# Editing an antibody Fv against a UPF0033 domain-containing protein

The target is a UPF0033 domain-containing protein from Gammaproteobacteria: MDDEMVETARVIDALGLVCPEPVMMLHAEIRKTPAGGLVRLLATDPSAQRDVASFCRFLNHELLETHEGDDRFEFVIRKAMA

The starting Fv, numbered sequentially along each chain: VH: EVQLQESGPSLVKPSQTLSLTCSVTGDSITGSFLSWIRKFPGNKLEYMGYIFFTGSTYYHPSLKSRISITRDTSKNQYYLQLNSVTTEDTATYYCARDFLEYWGQGTSVTVSS VL: DIVLTQSPATLSVTPGDSVSLSCRASQSVGSDLHWYQQKSHESPRLLIKYASELESGIPSRFSGSGSGTDFTLSINSVETEDFGMYFCQQDYSNNWTFGGGTKLEIK

Co-folded model of the target and the binder:
Amino acid sequence: MDDEMVETARVIDALGLVCPEPVMMLHAEIRKTPAGGLVRLLATDPSAQRDVASFCRFLNHELLETHEGDDRFEFVIRKAMA
Amino acid sequence: EVQLQESGPSLVKPSQTLSLTCSVTGDSITGSFLSWIRKFPGNKLEYMGYIFFTGSTYYHPSLKSRISITRDTSKNQYYLQLNSVTTEDTATYYCARDFLEYWGQGTSVTVSS
Amino acid sequence: DIVLTQSPATLSVTPGDSVSLSCRASQSVGSDLHWYQQKSHESPRLLIKYASELESGIPSRFSGSGSGTDFTLSINSVETEDFGMYFCQQDYSNNWTFGGGTKLEIK
């Protein structure tokens, strides 16, 4: 996966929002994303880690990266091909 | 085809709890989410909240203290509970699936003494 | 909350007329604006999604346009079955909101 592709992927700003708002915003954005496309999600709620993992598992999307920083989480998701 | 049908009492007394059921046929509810919406006299629509397929809920801030949305995947049903109702809760209540593509027929609820 | 203001509140027309209904958002919603029709004694029906995408099964006389804060639903040559209420709805924010509606009625 190209770092430049991740940097240009659409970013969902869910900082400060709580479960299930971050994963709902992800769901809404994935709906508008072409198959195989990338989306980045920024969140502060620790529940986002579990919610994003469940979301990707249920809908067969690919959770490519999870970054846990000091004050936030960042997720990189690829929409399922089919 | 997916169908949704609301059911419950048509008359509820003030201070009581309004309980409604949304029954879904034609597809499993396991991988979807459901919203409750109501239409007041005068045609104003109000979004009430949803339950996501993980089981987590979101409620409109104005209702957060009184509302509960739940589901039973084995019965393929969703539920709305609205506590401490007043006459201002008189409305037609709808369930709607996912991004509001499928709506139930609606059920009219009057809150009156 | 994002306020959606629909105008006019009522639009009286004769079948065959072409009309436009306005929805204005209090802040940008991008293209996350959808249009619903509700006839008497029926549930709302999705017509247009994402400002301009015609929902499957909806007649081509319906169309949508706009982005950001200013949106339009157009009906080319209104038919008698088109009379009823029209609502815009945004899902840009998690507090989804509806416009106040436009009533399309026979003149």

All structures here are computed, so read every effect on binding as a prediction rather than a measurement.

1. The first mutant combines heavy F52Y and light S93N. Heavy F52, in CDR-H2, rests on target V23, M24 and H27, while light S93 has no lasting contact. The mutant outperforms the starting design in silico and becomes the parent sequence. Y52 keeps that packing and adds a hydrogen bond to H27. Since N93 still makes no steady contact, the tyrosine is the likelier contributor.

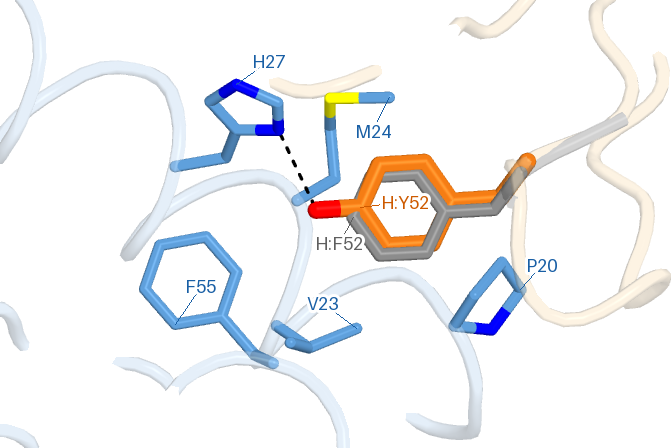
Heavy F52Y beside target V23, M24 and H27, with the old side chain gray, the new one orange and target residues blue. Each close-up shows one of several predicted models, with close polar atoms joined by dashes; the text goes by what most predictions agree on, which may be fewer bonds.

2. The edits are heavy G31S, F33H and Y52D. G31 grazes target F58, F33 lies against M24 and H27, and Y52 covers V23 and M24 while bonding to H27. This mutant is expected to be a much weaker binder than the parent sequence. No reliable pose emerges. Making both aromatic positions more polar probably leaves this greasy stretch of helix poorly covered.

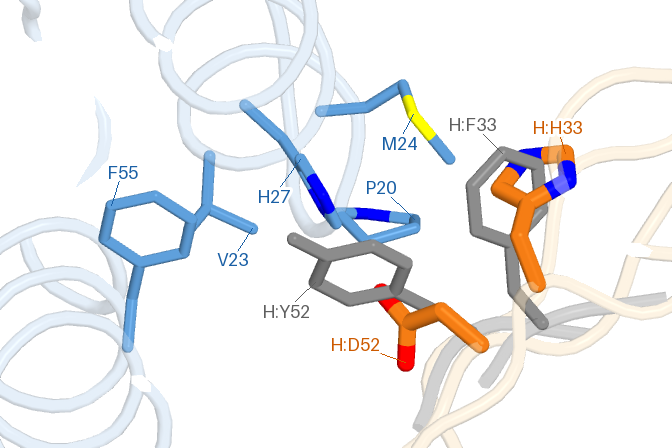
Heavy Y52D and F33H, overlaid on the parent's pose, near target V23, M24 and H27.

3. Heavy F53M changes a ring touching target F55 and F58, and heavy F99W changes the CDR-H3 ring spanning M24, H27, A28 and R31. The pair outperforms the parent sequence in silico, and both edits carry forward. M53 touches only F58, and W99 meets the same residues as before. Y52 loses its packing on H27, and heavy E101 its salt bridge to R31. The larger indole may cover the helix better, but the contacts do not explain the gain.

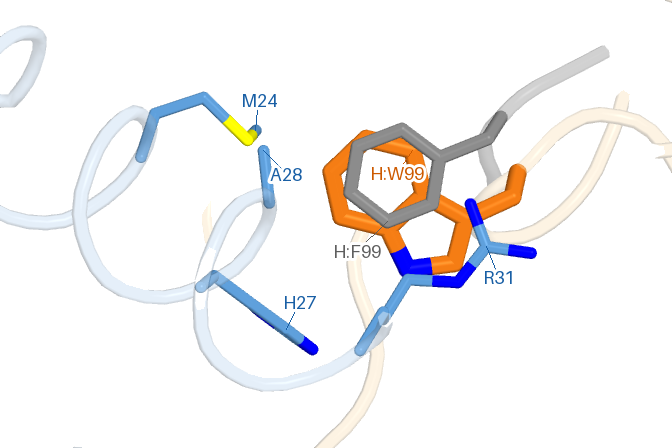
Heavy F99W with target M24, H27, A28 and R31.

4. Heavy S56F, heavy W99R and light N94R come together. S56 touches target P20, W99 spans the helix from M24 to R31, and N94 meets E21. In silico, the mutant underperforms badly. It has no dependable pose, so any cause is conjecture: R99 would bring positive charge toward target R31, and F56 could crowd P20.

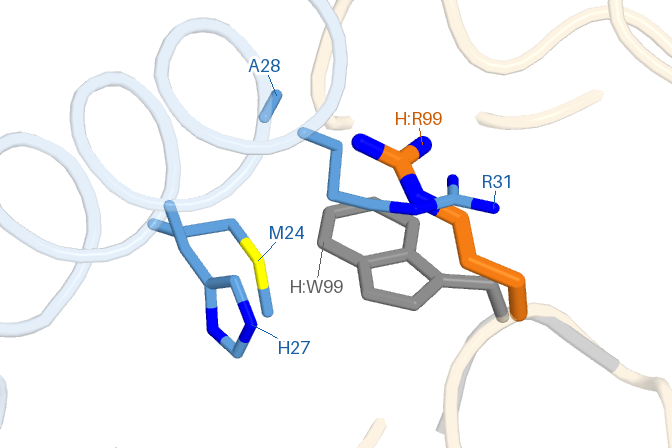
Heavy W99R, overlaid on the parent's pose, with target M24, H27, A28 and R31.

5. Each chain has a Y50, and here the edits are heavy Y50F and light Y50G. The heavy tyrosine contacts target P20 and M24; the light one lies along R31 and K32, hydrogen-bonding to R31. The result is expected to be a weaker binder. F50 retains its partners, but G50 loses touch with the target, and heavy F33 and Y52 slip off M24. Removing the light ring is a plausible cost, though the heavy edit may share the blame.

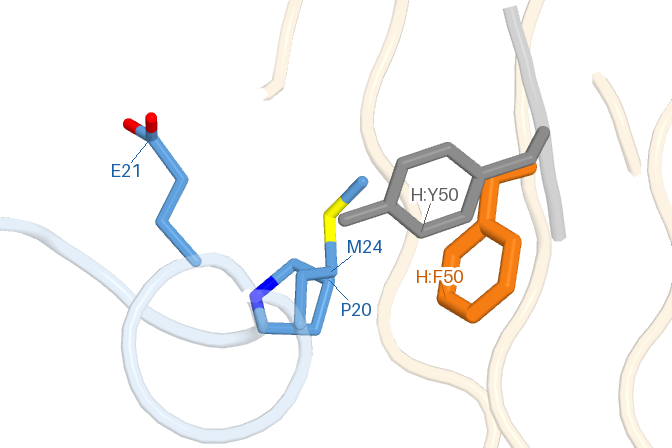
Heavy Y50F near target P20, E21 and M24.

6. Heavy M53W and W99Y alter the residues resting on target F58 and on the M24 to R31 stretch, respectively. The mutant underperforms the parent sequence by a wide margin in silico. The complex cannot be modeled with confidence. Tryptophan may be too bulky at 53, or a tyrosine hydroxyl may fit poorly at 99.

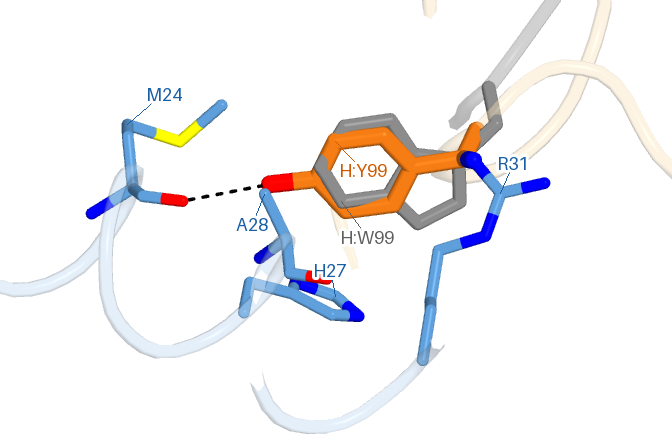
Heavy W99Y with target M24, H27, A28 and R31.

7. This mutant carries heavy G31S, M53F and Y58F. G31 brushes target F58 and L59, M53 sits on target F58, and Y58 leans on E21. It is expected to bind about as well as the parent sequence, which stays. S31 makes no steady contact, F53 reaches target F55, F58 and L59, and heavy F58 still meets E21. Wider contact at 53 brings no net gain here, and the hydroxyl at 58 looks dispensable.

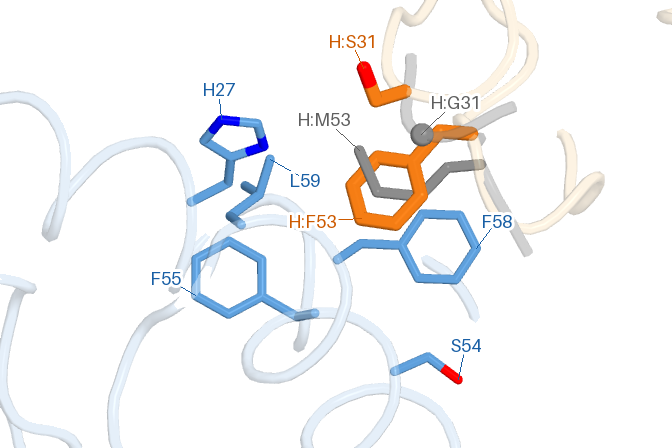
Heavy M53F and G31S near target F55, F58 and L59.

8. Heavy G31E replaces the glycine at the edge of target F58 and L59, while heavy F33Y alters the ring against M24 and H27. A much weaker binder is expected. E31 lies against target F58, and Y33 keeps M24 but loses H27. Although heavy E101 regains its salt bridge to R31, a carboxylate beside a hydrophobic patch and a disturbed fit at 33 could each outweigh that.

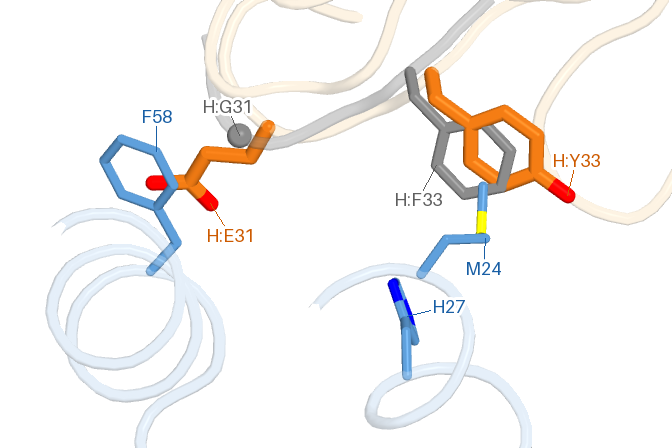
Heavy F33Y and G31E with target M24, H27 and F58.

9. Heavy Y50V and Y52E change neighboring tyrosines that together cover target P20, V23 and M24, with Y52 also bonding to H27. This combination severely underperforms in silico. No trustworthy pose is found. Valine is probably too short to stand in for a ring, and glutamate would pay to shed water against a nonpolar surface.

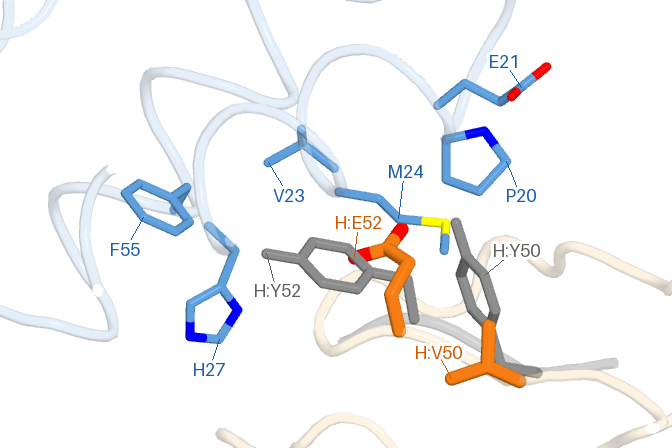
Heavy Y52E and Y50V near target P20, V23, M24 and H27.

10. Heavy G31S and Y58F now accompany heavy M53I. In the parent sequence, G31 skims target F58 and L59, Y58 touches E21, and M53 contacts target F58. In silico the two designs perform about equally, and the parent stays. I53 reaches target F58 and L59, while the other edited positions keep their partners. Taken with mutant 7, this suggests that 53 accepts several hydrophobic shapes.

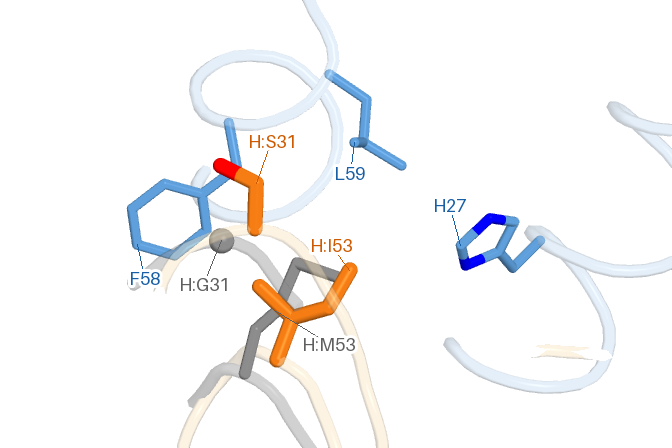
Heavy M53I and G31S with target H27, F58 and L59.

11. Heavy Y52F and W99F restore the starting phenylalanines. Y52 contacts target V23 and M24 and bonds to H27, while W99 covers M24, H27, A28 and R31. Expected binding is essentially unchanged, so neither edit is kept. F52 gives up the hydrogen bond but adds packing on H27 and F55, F99 keeps the same partners, and heavy E101 pairs with R31 again. These contacts may compensate, which cautions against crediting the earlier gains to Y52 or W99 alone.

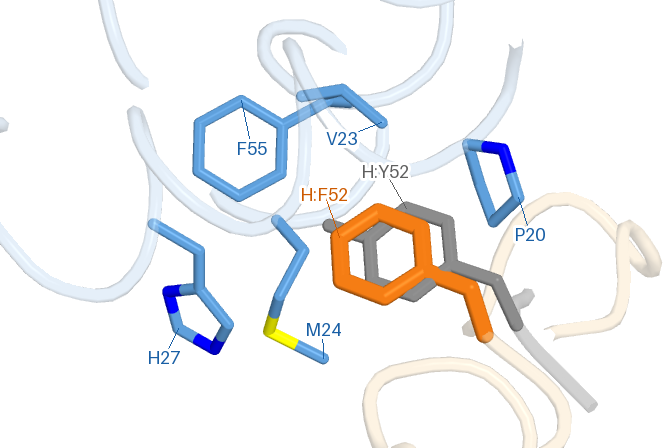
Heavy Y52F with target V23, M24, H27 and F55.

12. Light D32Y and N94A alter a CDR-L1 salt bridge to target K32 and a CDR-L3 contact with E21. The mutant is expected to be a far weaker binder. Y32 lies against A28 and K32 and hydrogen-bonds to E29, light S31 bonds to K32, and A94 still touches E21. The new contacts apparently cannot replace the charge pair, although losing the amide at 94 may also matter.

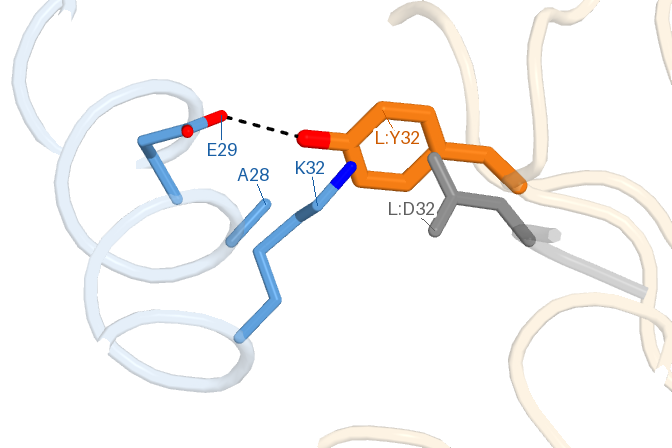
Light D32Y with target A28, E29 and K32.

13. Heavy Y52D and S56D put aspartates where the parent sequence touches target V23, M24 and H27, and P20, respectively. The pair underperforms heavily in silico. Its pose is too uncertain to interpret. Mutants 2 and 9 also have an acid at 52 and fare similarly, suggesting that this nonpolar site disfavors negative charge, though none tests it alone.

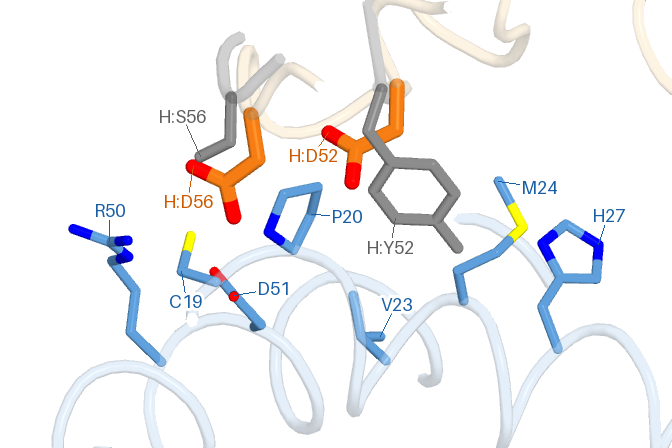
Heavy Y52D and S56D, overlaid on the parent's pose, near target P20, V23, M24 and H27.

14. Heavy Y50F is paired with heavy Y58T. Y50 sits against target P20 and M24, and Y58 against E21. This mutant underperforms the parent sequence in silico. F50 holds the same contacts, whereas T58 leaves E21 and only grazes P20. Threonine is probably too short. However, Y50F also appears in mutant 5, so its missing hydroxyl may carry a cost too.

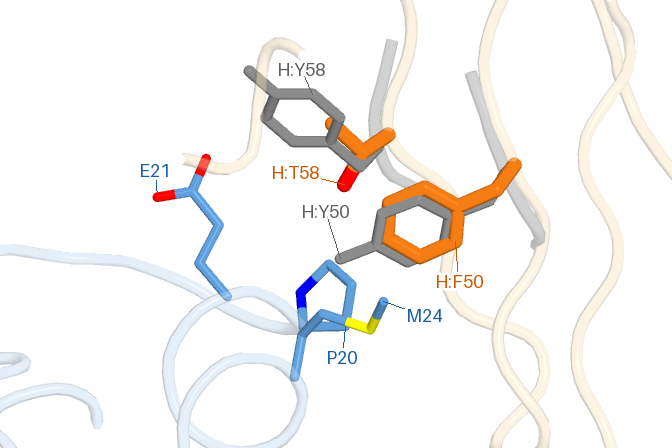
Heavy Y50F and Y58T with target P20, E21 and M24.

15. The edits are heavy W99D, at the ring spanning target M24 to R31, and light N94I, beside E21. Expect a far weaker binder. D99 forms a salt bridge with R31 and a hydrogen bond to H27, but gives up M24 and A28, and Y52 loses its own bond to H27. I94 still touches E21. An exposed charge pair is likely poor compensation for broad aromatic packing.

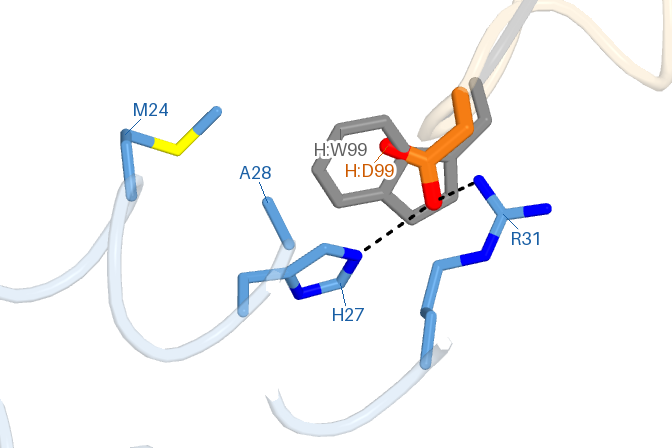
Heavy W99D with target M24, H27, A28 and R31.

16. Heavy Y50N and Y52G replace the rings covering target P20, V23 and M24, including the one bonded to H27. In silico, the mutant underperforms by a large margin. N50 scarcely reaches M24, and G52 makes no lasting contact. Heavy W99 also comes off M24 and A28, and light Y50 loses its bond to R31. The two rings seem to hold the wider interface in position.

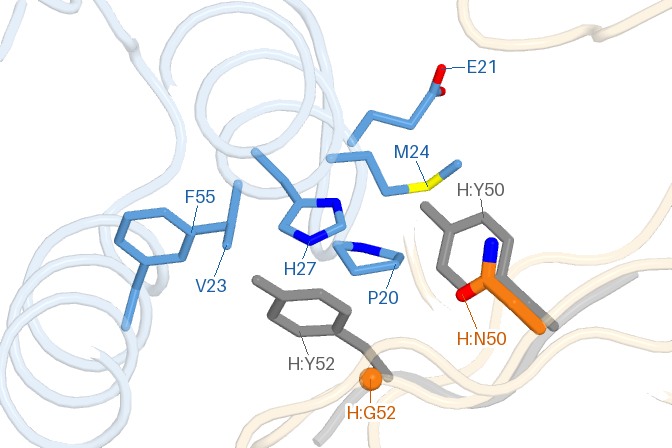
Heavy Y52G and Y50N near target P20, V23, M24 and H27.

17. Heavy G31T, S56G and Y58R come together. G31 skims target F58 and L59, S56 touches P20, and Y58 rests on E21. The mutant is expected to be a stronger binder and becomes the parent sequence. T31 settles against target F58, G56 only brushes C19 and P20, and R58 keeps the packing on E21 while adding a salt bridge. Gaining a charge pair without sacrificing packing is an attractive explanation, but the other edits may contribute.

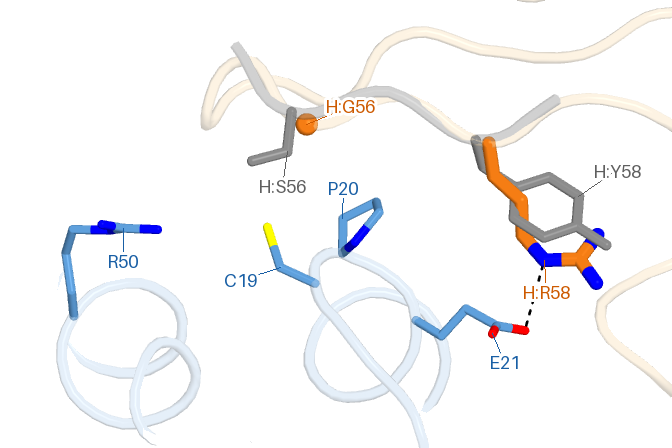
Heavy S56G and Y58R with target C19, P20 and E21.

Mutant 17 is the best design overall, with a confidently modeled interface, and is expected to be a much stronger binder than the start. It carries heavy G31T, F52Y, F53M, S56G, Y58R and F99W, plus light S93N.

The final sequence: VH: EVQLQESGPSLVKPSQTLSLTCSVTGDSITTSFLSWIRKFPGNKLEYMGYIYMTGGTRYHPSLKSRISITRDTSKNQYYLQLNSVTTEDTATYYCARDWLEYWGQGTSVTVSS VL: DIVLTQSPATLSVTPGDSVSLSCRASQSVGSDLHWYQQKSHESPRLLIKYASELESGIPSRFSGSGSGTDFTLSINSVETEDFGMYFCQQDYNNNWTFGGGTKLEIK

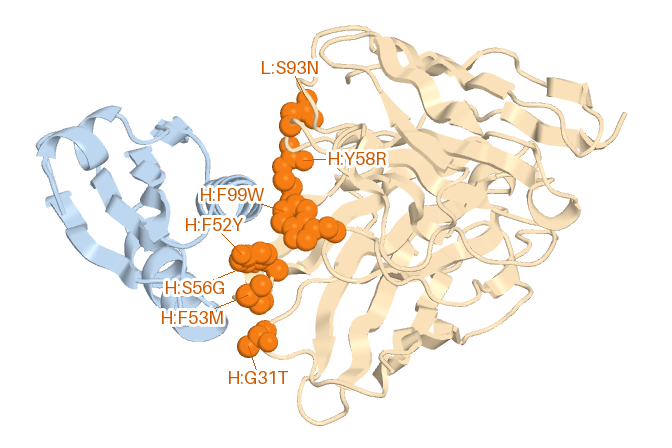
The whole final complex, with the target pale blue, the binder pale orange and side chains that differ from the start as orange spheres.

Because edits always come in groups, preferences at single positions remain inferences. The predictions favor an aromatic cover over target P20, V23, M24, H27 and A28: phenylalanine at heavy 33, tyrosine at heavy 50, tyrosine or phenylalanine at heavy 52, and tryptophan or phenylalanine at heavy 99. The patch around target F58 suits methionine, isoleucine or phenylalanine at heavy 53, with a small uncharged residue such as threonine at heavy 31.

Around that core, the predictions favor complementary charges and hydrogen bonds: heavy R58 and light N94 at target E21, light D32 at K32, and light Y50 along R31 and K32. Heavy 56 is best kept small. They disfavor charged or small residues in place of the central rings, an acid beside target F58, and giving up the salt bridge to K32.